The target is an antirepressor protein C-terminal domain-containing protein from Runella.

Target sequence: MKIKLKELLKDSYSMKETAELLGFKNRAMMFSFLRRYNIINGSLPAREFLIMEYFDVQNYKIRNRKGECFKAVPLIRVTQAGVKFIEDLHHLLTKDQYAPHFTQK

Starting binder: VDDEIEELINLFSKSSSKKARRLARFLKSFKNQAEEREEAIKEAREKDGGRKTERIQIFEEAFDSMFTIMLKIAKKIL

Predicted starting complex, target first:
Amino acid sequence: MKIKLKELLKDSYSMKETAELLGFKNRAMMFSFLRRYNIINGSLPAREFLIMEYFDVQNYKIRNRKGECFKAVPLIRVTQAGVKFIEDLHHLLTKDQYAPHFTQK
Amino acid sequence: VDDEIEELINLFSKSSSKKARRLARFLKSFKNQAEEREEAIKEAREKDGGRKTERIQIFEEAFDSMFTIMLKIAKKIL
């Protein structure tokens, strides 16, 4: 299976990085914002946003001393499209109260 | 189909409300971006076997569901 997802893989960001890029105070504030508007359900992005690849979920495996995986923790990655979407939504809903606009990196 | 979404975008774009007009621009941009993204995903996956009807329905349902979420946001603004 040869799928070119280079835009998604090369330009993905952690939730923390995305929050910093977009001017949220921290990751928790961005989580609360996305939950309020049903972009995230609980601790995971809504299924439709995953299917359309605005987010990608990676499982971080926690291993015991034998190298055996005993737990997996889901980590949310934000694709380039996801960052643009969150930025646009945040701007739409908070324009008059928006922190200085992020224009770099 | 997308005709209802386009009618709402058009209605909001003609509103005297500045928030409604901003919402219209947001919805139009999101619709165009999502359509381009759906096309790109479909093209990438057609190389796997050519039988993508089941997967196409999944993307169409996801697309519609995202706009349902956007419409709920629109109701909170208006």

All structures and binding outcomes here are computer predictions, not measurements.

The first mutant, I69M in the binder's third helix, ranked level with the starting design. The isoleucine had only grazed target Y37, N38, I39, E48 and F49, whereas methionine rested against N38 and F49. That closer contact from a flexible side chain brought no clear gain, so the starting design remained the incumbent.

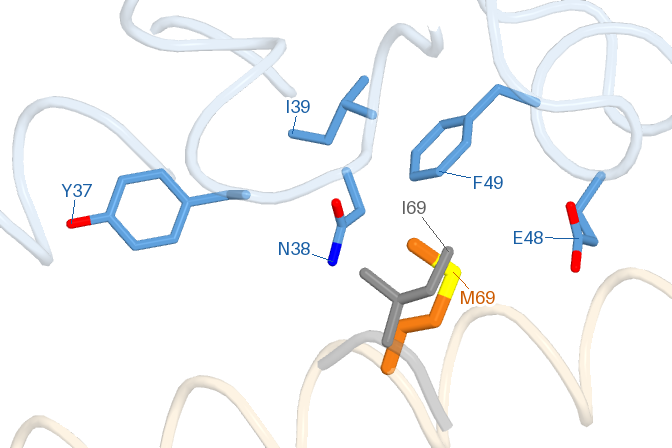
I69M beside target Y37, N38, I39, E48 and F49, with the old side chain gray, the new one orange and target residues blue. Dashes in these pictures mark polar contacts in a single prediction; only those that persist from model to model count as bonds in the text.

A34D, in the second helix, was predicted to bind far worse. The alanine had sat at the edge of target M52 and Y54, and with aspartate the model could not place the binder reliably. A carboxylate is costly to shield from water, and this largely nonpolar spot probably offered it neither room nor compensation.

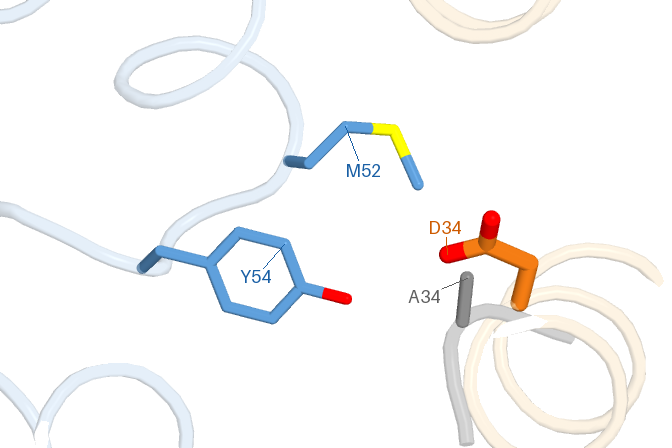
A34D with target M52 and Y54.

The second-helix charge reversal E38K left the ranking essentially unchanged and was not kept. Glutamate had brushed target M52, while lysine made no lasting contact. The pose shifted: binder Q33 gained a hydrogen bond to target Y54, but binder R22 and R37 lost theirs to the target backbone. Those changes may have offset each other.

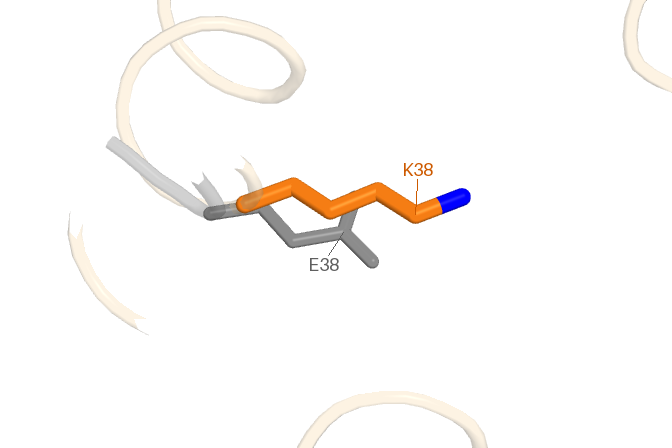
E38K, with the old binder overlaid on the new pose and no target residue near enough to draw.

F30V, also in the second helix, ranked higher and became the incumbent. Phenylalanine had lain against target Y54 and F85, and the smaller valine retained only F85. Binder Q33 now hydrogen-bonded to Y54 and binder M70 reached target F49, although binder R22, R37 and I58 each gave up a contact. The ring may have crowded this patch, so that trimming it let the helices settle more comfortably.

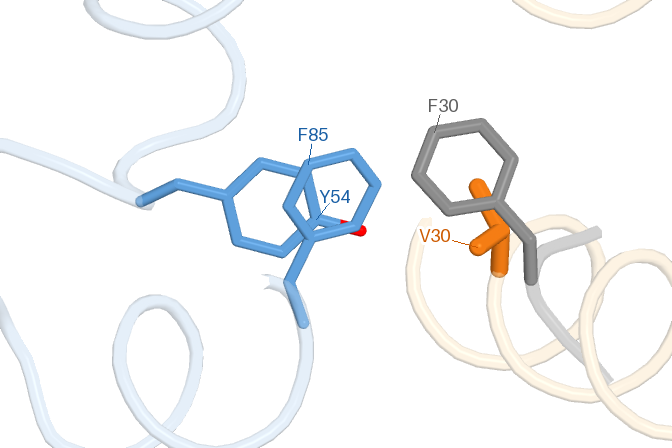
F30V with target Y54 and F85.

With F59W in the third helix, predicted binding was worse. Both rings leaned on target M52, so the larger indole found no new partner. Binder I58 regained target I51, but the salt bridge from binder K19 to target D96 disappeared. The extra bulk may have nudged the binder out of position.

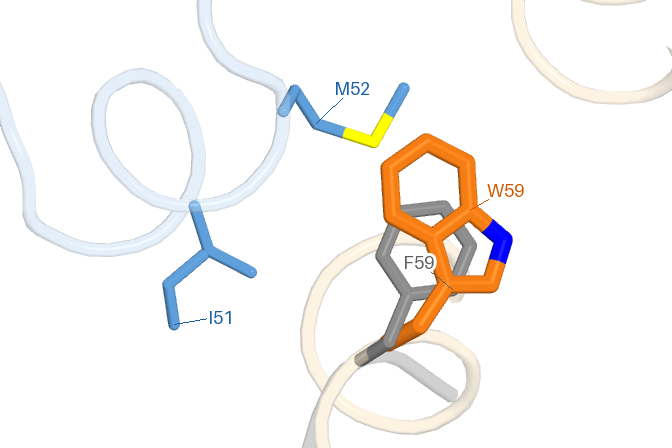
F59W with target I51 and M52.

The second-helix mutant E43A ranked about the same as the incumbent and was set aside. Neither side chain made steady contact with the target, which probably explains why removing the charge mattered so little.

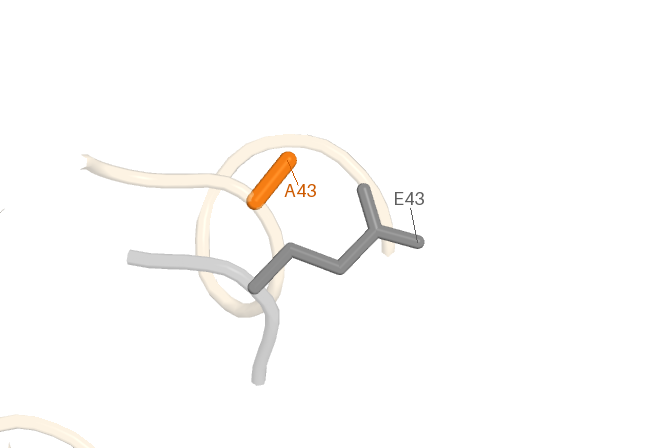
E43A, with no target residue near enough to draw.

F26M, earlier in that helix, also made no real difference to the ranking and was not adopted. Methionine covered the same target residues as phenylalanine: F85, D88, L89 and L92. Elsewhere, binder A62 and M66 gained contact with target E48 while the K19 salt bridge was lost. This mostly greasy patch apparently accepted a sizeable hydrophobic side chain with or without a ring.

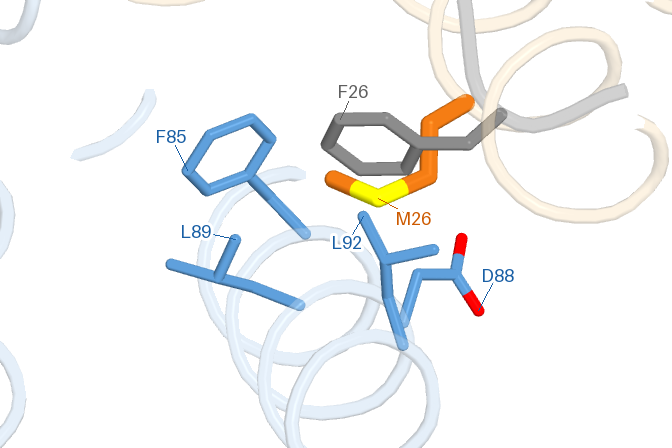
F26M with target F85, D88, L89 and L92.

F59N ranked far lower. Where phenylalanine had pressed against target M52, the short, polar asparagine hardly reached it, and binder K19 again lost target D96. Together with the tryptophan result, this suggested that position 59 favored a hydrophobic group of roughly phenylalanine's size.

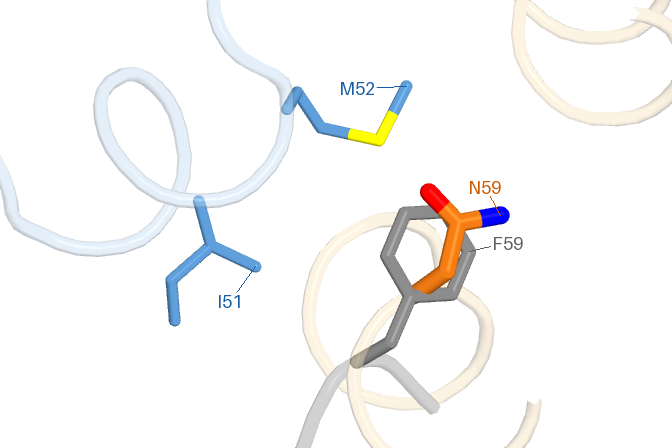
F59N with target I51 and M52.

The double mutant R22I and R37F, both in the second helix, was predicted to bind far worse, and no dependable pose emerged. Binder R22 had only skimmed target L92, but R37 had formed a salt bridge with target E53, which phenylalanine cannot do. Losing that charge pair was a plausible cause, though the two mutations were not tested separately.

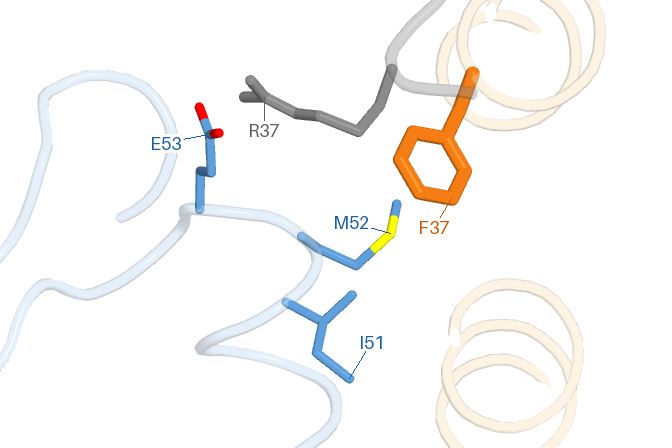
R37F with target I51, M52 and E53.

I69F ranked above the incumbent and replaced it, now joining F30V. In this background the isoleucine had contacted only target F49, while phenylalanine spanned I39, F49, F85 and L89. Binder A34 and R37 also settled onto target M52 as binder F59 and F63 left it, and binder S65 lost its hydrogen bond to target E48. A broad, rigid ring seemed to fill this hydrophobic hollow better than isoleucine or the methionine tried on the starting design.

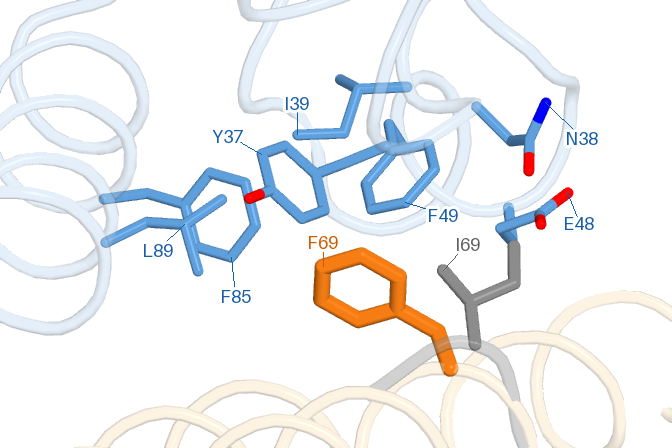
I69F with target Y37, N38, I39, E48, F49, F85 and L89.

Combining F26Y with the third-helix mutation F63L dropped the ranking sharply. Tyrosine kept target F85, D88 and L92 but lost L89, while leucine gave up the hold of binder F63 on target I51 and merely brushed M52. A hydroxyl in a greasy patch and a smaller side chain at 63 could each have hurt, and this mutant could not tell them apart.

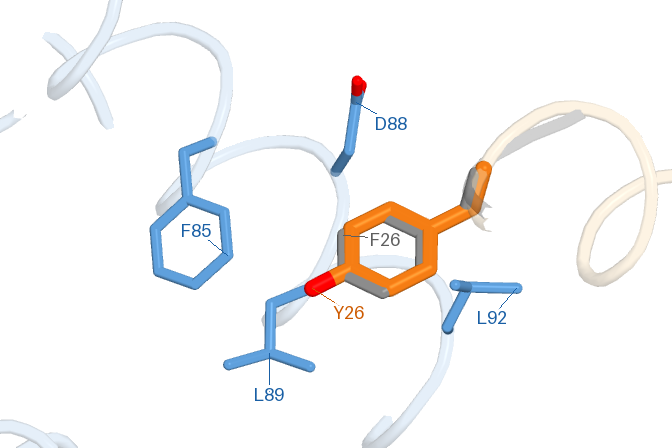
F26Y with target F85, D88, L89 and L92.

For F26K alone, the prediction was far worse binding, with no trustworthy placement of the binder. Lysine might have seemed a match for target D88, but the phenylalanine had also covered F85, L89 and L92. Since the similarly long but uncharged methionine had been tolerated, burying a charge was the likely problem.

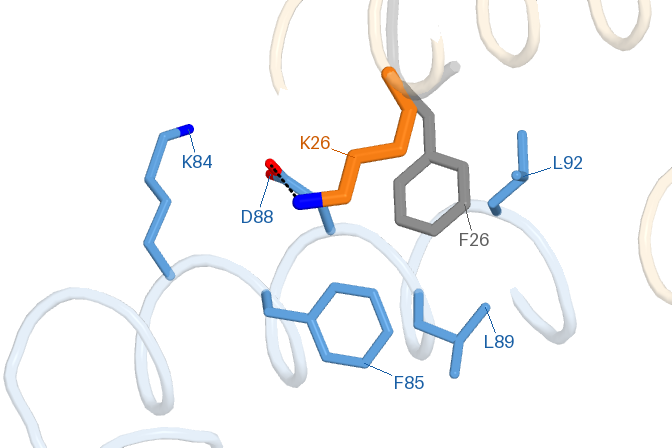
F26K with target K84, F85, D88, L89 and L92.

F26Y paired with K76P ranked far below the incumbent. This time tyrosine held target F85, D88 and L89 but lost L92. Near the end of the third helix, proline removed a possible repulsion between binder K76 and target R36 and only grazed target Y98. Binder R37 also lost its hydrogen bond to the backbone of target I51. Proline tends to disrupt helices, so the tyrosine could not be blamed with certainty, although both mutants carrying it fared badly.

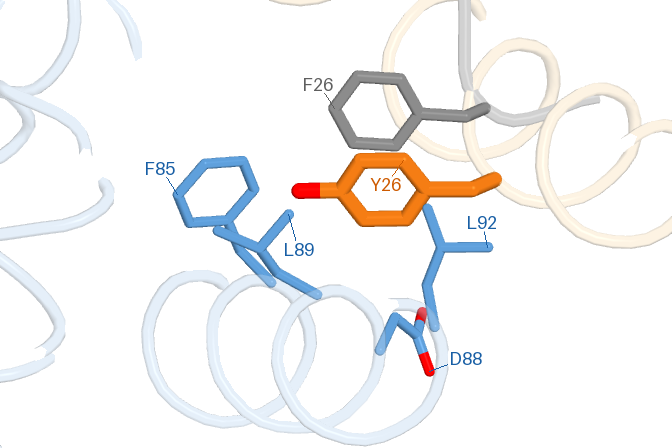
F26Y with target F85, D88, L89 and L92.

I77M, at the end of the third helix, was predicted to bind far worse. Both side chains lay against target L92, so the local contacts did not explain the drop. Farther away, binder R37 and F63 lost their contacts with target I51, and binder I58 lost target R47. Possibly the stiffer, branched isoleucine helped keep the whole helix seated.

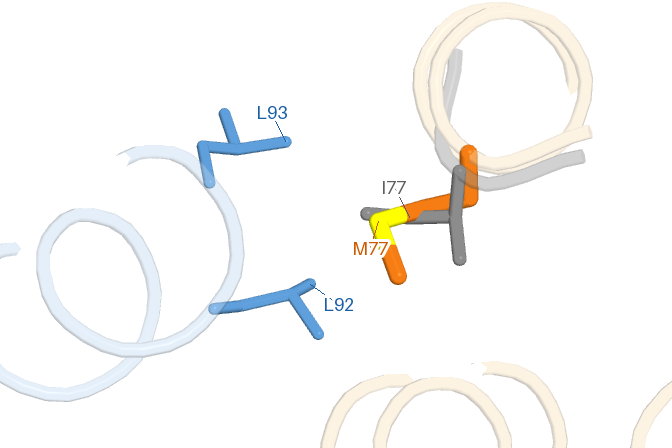
I77M with target L92 and L93.

R25I together with S65K ranked higher, and both were carried into the new incumbent. Position 25, in the second helix, had no steady target contact before or after. In the third helix, lysine lay against target E48 as serine had, placing a positive charge by an acid, though no salt bridge appeared. Binder Q33 moved its hydrogen bond from target Y54 to the backbone of M52, and binder K76 gained target L93, while binder L23 and I58 each lost a contact. Charge complementarity may have helped, but neither mutation could be credited alone.

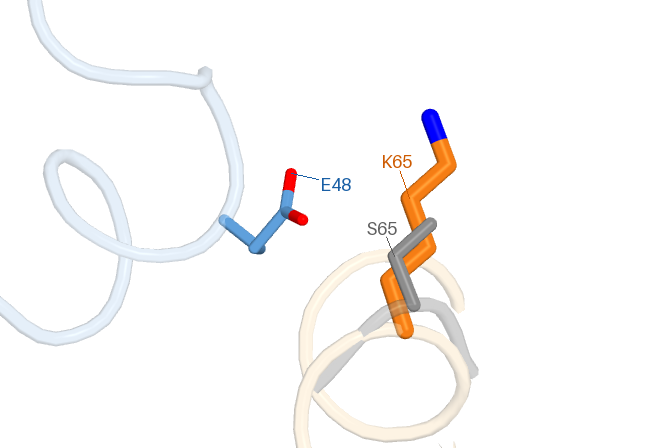
S65K with target E48.

The pair R37K and T53A ranked far lower. Binder position 53, in the third helix, stayed clear of the target either way. Lysine at 37 preserved the salt bridge to target E53 but lost arginine's contact with M52. Binder Q33 also let go of M52 and binder F69 lost target I39, despite a new salt bridge from binder R22 to target D96. Arginine's longer, flatter side chain may have offered more than charge, though an effect of T53A could not be excluded.

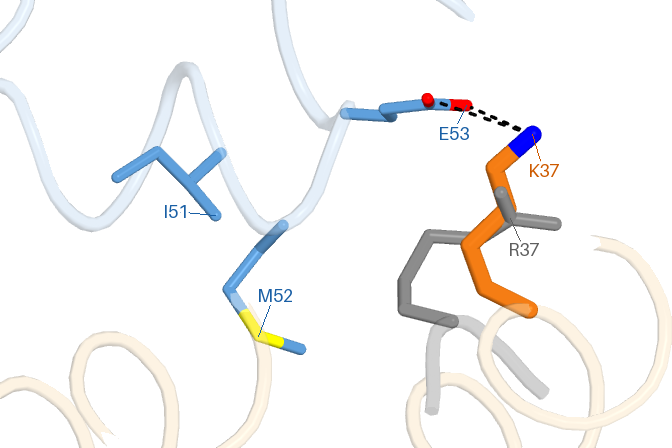
R37K with target I51, M52 and E53.

The best design overall carried R25I, F30V, S65K and I69F. It ranked far above the starting design and had a confidently predicted interface.

Final binder: VDDEIEELINLFSKSSSKKARRLAIFLKSVKNQAEEREEAIKEAREKDGGRKTERIQIFEEAFDKMFTFMLKIAKKIL

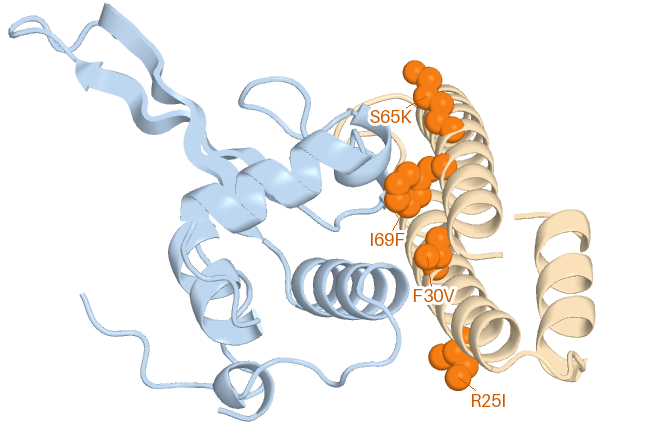
The final complex, with the target pale blue, the binder pale orange and side chains that differ from the start shown as orange spheres.

For this target, the predictions favored a largely hydrophobic face built from two binder helices. Position 26 needed phenylalanine or methionine over target F85, L89 and L92, and position 69 did best with phenylalanine among target I39, F49, F85 and L89. Binder M66, I73 and I77 extended that face across target F49, M52, L89, L92 and L93, though only I77 was tested. Small nonpolar residues were preferred nearby, with valine at 30 against target F85 and alanine at 34 against target M52. Phenylalanine beat both alternatives at 59, although it was not a final contact.

At the polar edge, the favored design had arginine at 37 paired with target E53, glutamine at 33 bonded to the backbone of target M52, and lysine at 65 beside target E48. The predictions argued against lysine at 26, aspartate at 34, asparagine or tryptophan at 59, and methionine at 77. Tyrosine at 26, leucine at 63, proline at 76 and replacing R37 also looked risky, but were seen only in double mutants.